# Substitutions in a nanobody against a GIY-YIG domain-containing protein

The target was a GIY-YIG domain-containing protein from Hyphomicrobiales: MTKQKRPYDSRVYGPLKGLDYTSEFPFSVWQDNHLRISIGGWLSHNPPALELATLALEELTRRRSELEAEMKFADYGLQPIGWLAKARKAVRDLADKMPASTKGRGRVYVVLRDGYTSQNDIYGAYVGSTVKPIEKRYLEHRKGPRGARGLKTYGIEILYSLNAGLNPVAGNKTELRTRETRLHEALAPVIPKVTGDVAF

The starting nanobody and first template, numbered sequentially: QVQLVESGGGLVQAGGSLRLSCAASGITLSNYIVGWYRQAPGKERELVAGIQSGSSNTYYADSVKGRFTISRDNAKNTVYLQMNSLKPEDTAVYYCAAFLRGRSGGQYWGQGTQVTVSS

Computed backbone of the complex, before any changes:
């Protein structure tokens, strides 16, 4: 029986309270069993919370304790975000060069997406910017007529670790677009398919 | 044409032992993560033990640690579950599953073998 790709719910979970998304090892203080239980819960969500599950899996992998969690991914028919660690490094390097401002309403963001059927890779990403709360802009992509093509059907979740240290963006629209472009450029070599807003 | 075939199940008294085998054809099991799962009537299927592809790294559920041992024989393309000190709560259908790391939809399941532990 072939697996069918289903549209994901538009639900937004927000960032996990207390997690430092800028850290190389955000789950370093969590116990193995807590990580494993949490992965099971996160994979059962709709949409699945793949960023959190992948970060937790990476911590278990660092500890050489990942086997059960890998088998949970397979049991749900889901894959971890294979490029997440490299993408997070690229964002940390960018943030060192272009640190967040102390003020401003501009935000850059990254949406995990599915649907690259002509590619060998499981997931791609969409890079955008907004002066709205990122979660509100994501819901526009999922529900409203002003969303980017493809995100209504294939959008999965916001990747909070891929904008960590880059927000807010001070200044004008030009600075926001510059940061968005630099984020896109930083991610393109490490994520198989990166899309974004088209400039007019 | 991939097939996983479990064997070695049966009826055993509490405190006894059984060895389950999962023999594969159509794939090379050493390239796969292999797990033993069990499902008792009316319960959800649960992971019991697992063995990593290409290494001796293993996992055991807390309920079986110290009693069960998973192992791999690459020459026979077979994975085993040695079950010692069996308890009535170990009664279930035991399934072998194999999946390839990093691939979507790359998992195979056996048909299962019944293990019944009497008191």
């Amino acid at each position: 029986m072939t697996k069918q790709k289903r549209p994901y719910d538009s639900r937004v979970y927000g960032p996990l309270k207390g997690l430092d998304y800028t850290s190389e090892f955000p789950f370093s203080v969590w116990q193995d069993n807590h990580l494993r239980i949490s992965i099971g819960g996160w994979l059962s969500h709709n949409p699945p919370a793949l960023e959190l599950a992948t970060l937790a899996l990476e911590e278990l992998t660092r500890r050489r304790s990942e086997l059960e969690a890998e088998m949970k991914f397979a049991d749900y028919g889901l894959q971890p975000i294979g490029w997440l660690a490299k993408a997070r490094k690229a964002v940390r390097d960018l943030a060192d060069k272009m640190p967040a401002s102390t003020k401003g309403r501009g935000r850059v963001y990254v949406v995990l997406r599915d649907g690259y059927t002509s590619q060998n890779d499981i997931y791609g990403a969409y890079v955008g910017s907004t002066v709205k709360p990122i979660e509100k802009r994501y819901l526009e992509h999922r529900k409203g007529p002003r969303g980017a093509r493809g995100l209504k059907t294939y959008g999965i979740e916001i990747l909070y670790s891929l904008n960590a240290g880059l927000n807010p963006v001070a200044g004008n629209k030009t600075e926001l677009r510059t940061r968005e472009t630099r984020l896109h450029e930083a991610l393109a070599p490490v994520i198989p398919k990166v899309t974004g807003d088209v400039a007019f | 044409q991939v097939q996983l075939v479990e064997s070695g199940g049966g009826l055993v008294q509490a405190g006894g032992s059984l060895r389950l085998s999962c023999a594969a054809s159509g794939i090379t099991l050493s390239n796969y993560i292999v797990g033993w799962y069990r499902q008792a009537p009316g319960k959800e299927r649960e992971l019991v033990a697992g063995i990593q592809s290409g290494s001796s790294n293993t996992y055991y559920a807390d309920s079986v640690k110290g009693r069960f041992t998973i192992s791999r024989d690459n020459a026979k393309n077979t994975v085993y579950l040695q079950m010692n000190s069996l308890k009535p709560e170990d009664t279930a259908v035991y399934y072998c599953a194999a999946f390839l790391r990093g691939r979507s939809g790359g998992q195979y399941w056996g048909q299962g073998t019944q293990v019944t532990v009497s008191s």

All structures and effects on binding below were computed rather than measured, and may be mistaken.

1. G35->L in CDR1, N57->G in CDR2 and Q107->E in CDR3 were together predicted to destabilize the complex. The original residues had only grazed the target: G35 at M71, N57 at R64 and L67, and Q107 at A74. The variant could not be placed reliably and was dropped. Leucine may have crowded target M71, although the other substitutions could also have contributed.

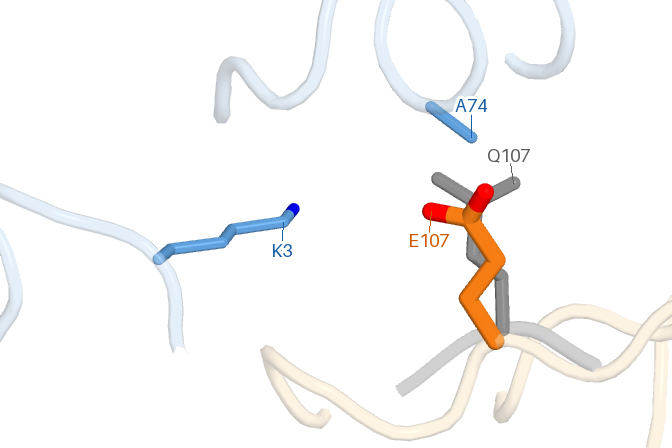
Q107->E overlaid on the template's pose near target K3 and A74, with the old side chain gray, the new one orange and target residues blue. Only one of the repeated predictions is pictured each time, with dashes for its possible hydrogen bonds; the text follows the consensus of the predictions, so the two can differ.

2. S104->Y and G105->W, both in CDR3, gave a large predicted gain. Serine had rested against target I122, whereas tyrosine lay against target L57 and P80, and both new residues made backbone hydrogen bonds to target Q79. Binder Q52 lost its hydrogen bond to target E66. The tyrosine ring probably buried more nonpolar surface, and replacing glycine may have steadied the loop. This variant became the template.

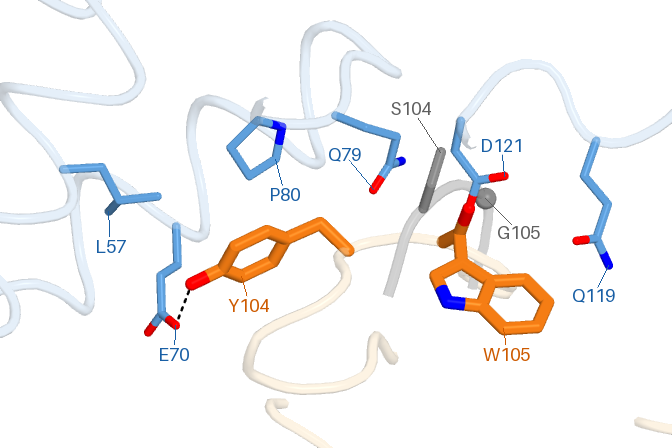
S104->Y and G105->W near target L57, Q79 and P80, with the old binder overlaid on the new pose.

3. Y32->R in CDR1, N57->R in CDR2 and R103->Y in CDR3 were predicted to stabilize the complex. Where asparagine had hardly reached the target, R57 formed a salt bridge with target E66, leaned on target R64 and hydrogen-bonded to its backbone. That longer, charged reach seemed the likeliest explanation, since binder position 32 had no lasting contact either way, and position 103 only brushed the target, at Q79 and D121 before and Q79 and I122 after. All three substitutions were kept.

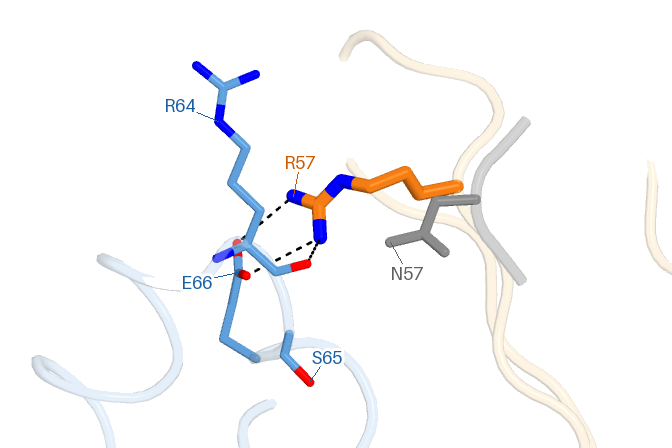
N57->R beside target R64, S65 and E66.

4. With L100->Y and Q107->L in CDR3 came a predicted gain. Binder position 100 stayed out of steady contact, while leucine, like glutamine before it, sat against target A74, whose methyl group may suit a nonpolar neighbor better. Binder R101 traded its salt bridge to target E66 for packing against L57 and E70 and a hydrogen bond to T61, and binder F99 came off target M71. The benefit could therefore have been partly indirect. Both substitutions entered the template.

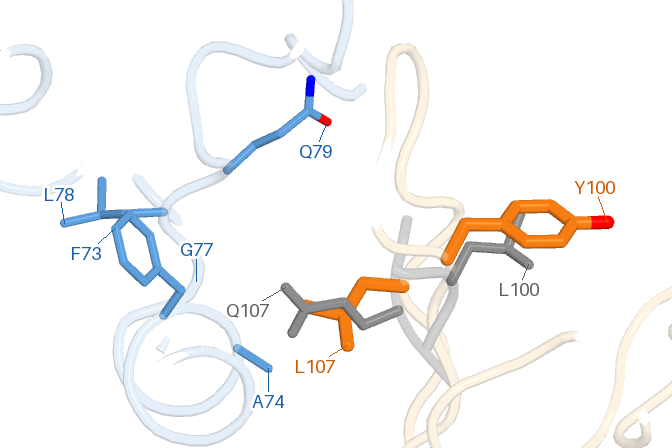
Q107->L and L100->Y with target F73, A74 and Q79.

5. G50->K in CDR2 and R101->F in CDR3 produced a large predicted loss. Phenylalanine could supply neither arginine's salt bridge to target E70 nor its hydrogen bond to target T61. Lysine, meanwhile, added bulk and charge where glycine had skimmed the nonpolar target residues L67 and M71. Either could explain why no dependable binding arrangement emerged. The template was unchanged.

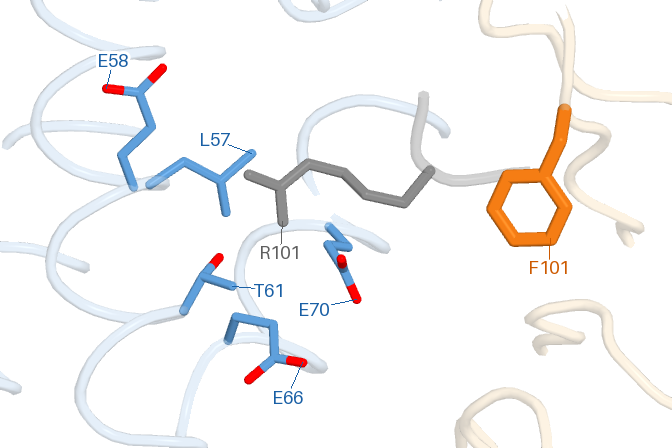
R101->F overlaid on the template's pose near target L57, T61 and E70.

6. G35->L in CDR1 with Y103->W in CDR3 was predicted to destabilize the complex severely. In the template, Y103 lay against target W83 and P192 and made a backbone hydrogen bond to Q79. The variant had no convincing placement, so crowding, whether by the larger ring there or by leucine near target M71, remained a guess. Neither substitution was kept.

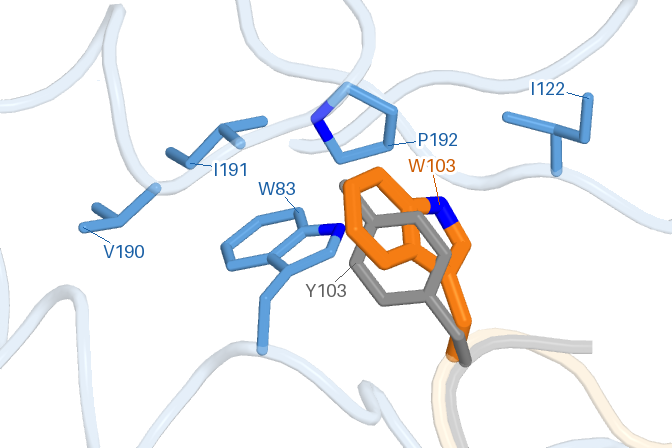
Y103->W among target W83, I122, V190 and P192.

7. Y103->K, W105->S and L107->R, all in CDR3, brought a large predicted loss. Binder W105 had spread across target F73, A74 and G77 through P80, but serine merely grazed Q79. Lysine likewise gave up tyrosine's contacts with target W83 and P192. Binder R107 gained a salt bridge to target D75 and a hydrogen bond to the A74 backbone, yet the nanobody shifted, and its framework residues Y37 and R45 lost their polar links to target M71 and D75, respectively. The new bonds apparently could not repay these losses, and the template stood.

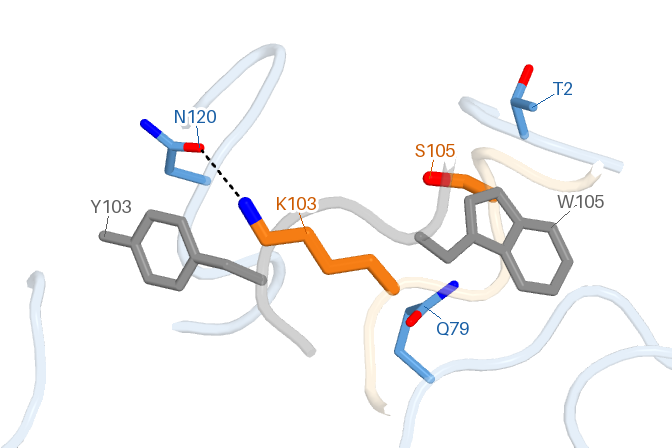
W105->S and Y103->K near target T2, Q79 and N120, with the old binder overlaid on the new pose.

8. R57->N in CDR2 and W105->G in CDR3, both returns to starting residues, were predicted to destabilize the complex. Asparagine lost the salt bridge to target E66 and the hydrogen bond to the R64 backbone, and glycine retained only a light touch on target Q79. Binder R101 regained its salt bridge to E66 but left target L57 and T61. The result suggested that at least one of the removed side chains mattered, and both stayed in the template.

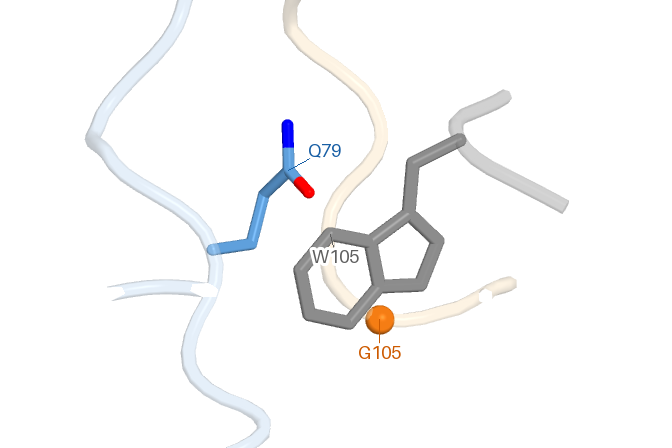
W105->G beside target Q79, with the old binder overlaid on the new pose.

9. For V34->T in CDR1, R57->N in CDR2 and W105->S in CDR3, the result was a predicted loss. Binder position 34 had no lasting contact before or after, and asparagine again surrendered the links to target R64 and E66. Serine kept the backbone hydrogen bond to target Q79 and added a hydrogen bond to D121, which seemingly did not make up for the missing ring and arginine. The variant was set aside.

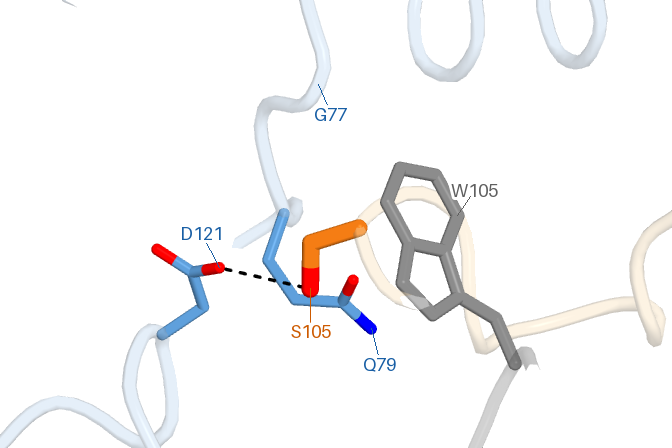
W105->S near target G77, Q79 and D121, with the old binder overlaid on the new pose.

10. G35->D in CDR1 and Y59->G in CDR2 were predicted to destabilize the complex greatly. Tyrosine had covered target L67, E68 and M71, which glycine has no side chain to do, and aspartate may have forced a charge against that same methionine. With the variant's position on the target uncertain, both explanations were tentative. The template was retained.

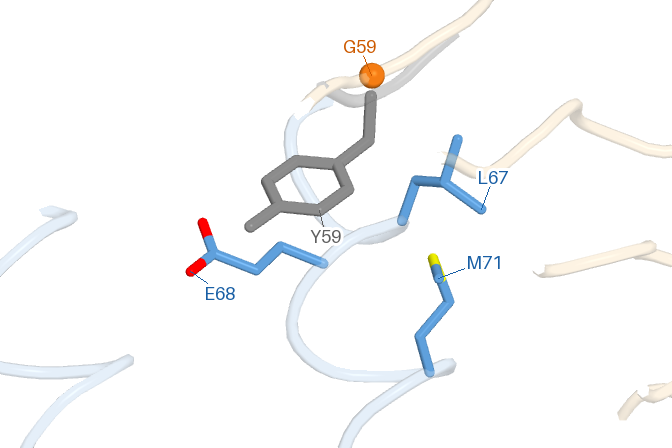
Y59->G overlaid on the template's pose beside target L67, E68 and M71.

11. Pairing G35->F in CDR1 with Y103->F in CDR3 led to a large predicted loss. Binder F35 did reach target M71 and A74, but framework Y37 lost its hold on M71, and framework L47 came away from target E68. Binder F103 only brushed target Q79, without tyrosine's packing against W83 and P192. Filling the space at position 35 may have displaced more useful contacts than it created. Neither substitution was carried forward.

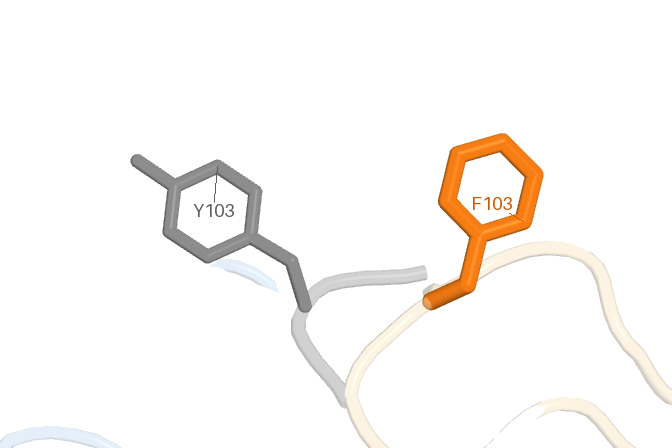
Y103->F, with the old binder overlaid on the new pose and no target residue near enough to draw.

12. I33->L in CDR1, with F99->Y and Y104->S in CDR3, was predicted to destabilize the complex strongly. In the template, I33 met target E70, F99 met E70 and A74, and Y104 met I122. The variant settled into no trustworthy orientation and was discarded. Altered branching, an added hydroxyl or a missing ring could each have spoiled the fit.

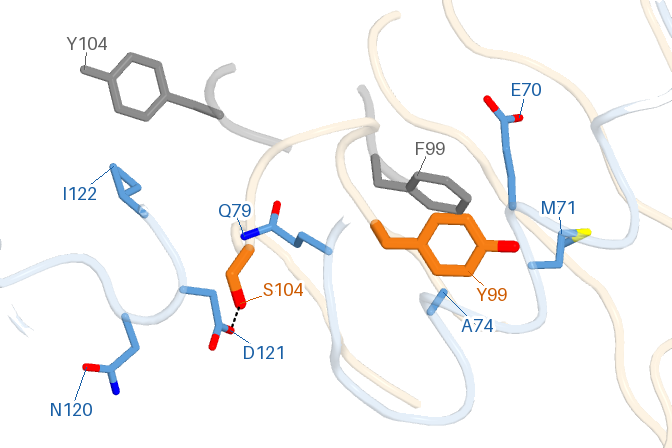
F99->Y and Y104->S with target E70, M71, A74 and I122.

13. Y104->F and L107->K in CDR3 resulted in a large predicted loss. The ring at position 104 moved from target I122 to M1, and lysine exchanged leucine's contact with target A74 for a salt bridge to D75. As in step 7, the nanobody shifted and its Y37 and R45 lost their polar bonds, suggesting that a positive charge at position 107 competed with R45 for target D75. The template stayed as it was.

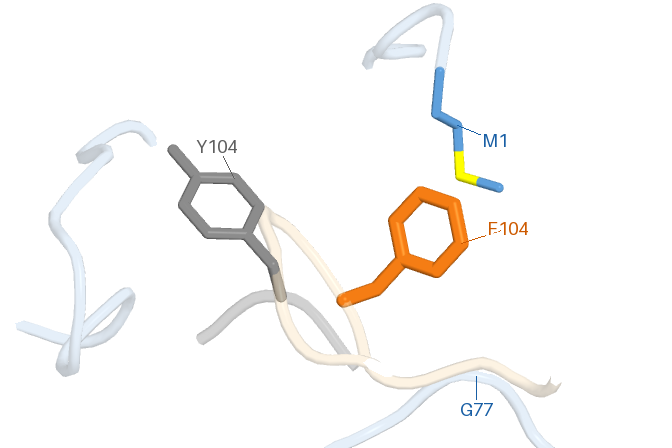
Y104->F near target M1 and G77, with the old binder overlaid on the new pose.

14. The CDR3 substitutions R101->N and W105->R were predicted to destabilize the complex sharply. Asparagine, shorter and neutral, scarcely reached target E70 and lost L57 and T61. Arginine at position 105 only skimmed target G77, Q79 and D121, so a long side chain seemed a poor stand-in for tryptophan's flat face. Binder Y103 also left target P192. Both substitutions were rejected.

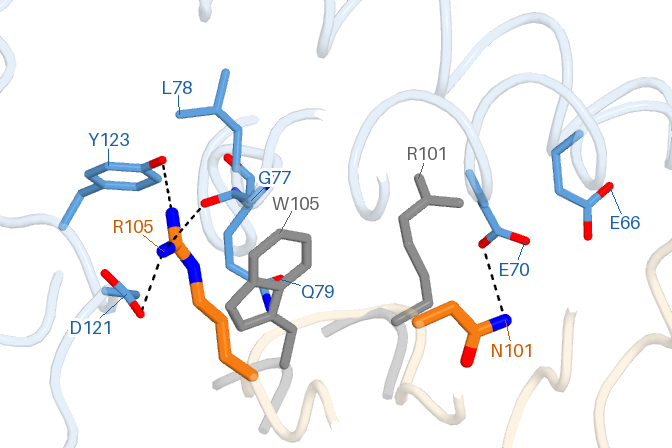
W105->R and R101->N with target E66, E70, Q79 and D121.

15. F99->V, Y104->W and L107->Y in CDR3 gave a large predicted loss. Valine kept target A74 but lost E70, and W104 found no steady partner. Binder Y107 lay against target M71, A74 and D75 and hydrogen-bonded to the M71 backbone, while framework Y37 lost its own bond to that backbone as the nanobody moved. The larger ring may have intruded on the framework's contacts. The variant was not adopted.

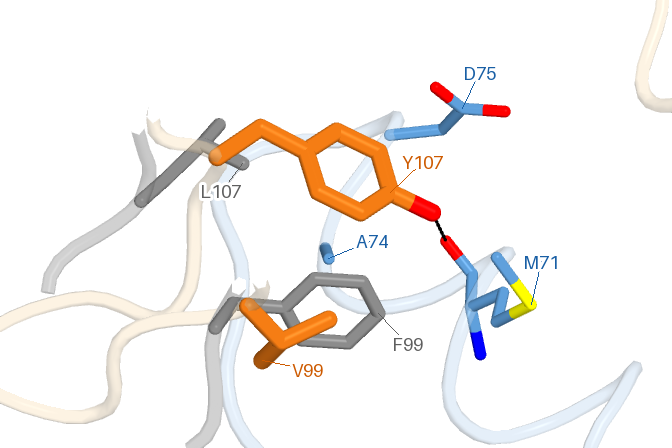
L107->Y and F99->V near target M71, A74 and D75, with the old binder overlaid on the new pose.

The best design was the template from step 4, a large predicted gain over the start, with a confidently modelled interface. It carried Y32->R, N57->R, L100->Y, R103->Y, S104->Y, G105->W and Q107->L.

Final sequence: QVQLVESGGGLVQAGGSLRLSCAASGITLSNRIVGWYRQAPGKERELVAGIQSGSSRTYYADSVKGRFTISRDNAKNTVYLQMNSLKPEDTAVYYCAAFYRGYYWGLYWGQGTQVTVSS

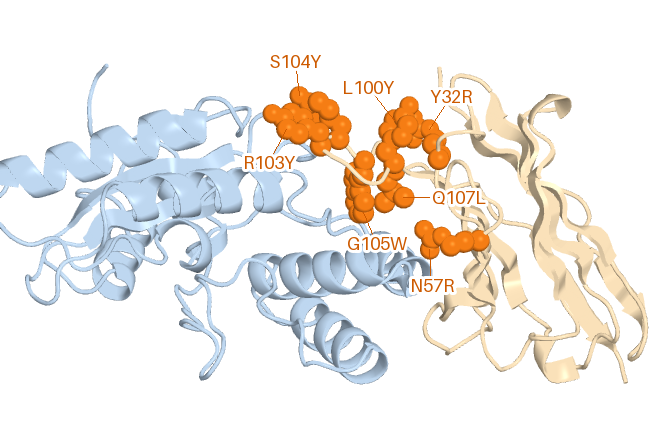
The final complex, with the target pale blue, the binder pale orange and side chains that differ from the start as orange spheres.

The predictions favored aromatic CDR3 side chains over the target's loops and adjoining helices: W105 across target F73, A74 and G77 through P80, Y103 against W83 and P192, and Y104 against I122, supported by backbone hydrogen bonds to Q79. They favored arginines at binder positions 57 and 101 for target E66 and E70, and nonpolar cover from binder Y59, F99 and L107 along target L67 to A74. Framework Y37, R45 and L47 completed the interface around target M71 and D75. Binder R32 and Y100 were carried along without any clear role.

The predictions disfavored variants that added bulk or charge at binder G35 or G50, removed those arginines or rings, swapped Y103 or Y104 even for other aromatics, or put a positive charge or tyrosine at position 107. New contacts repeatedly failed to pay when framework contacts were lost alongside them. Because every step combined substitutions, each preference for a single position remained an inference.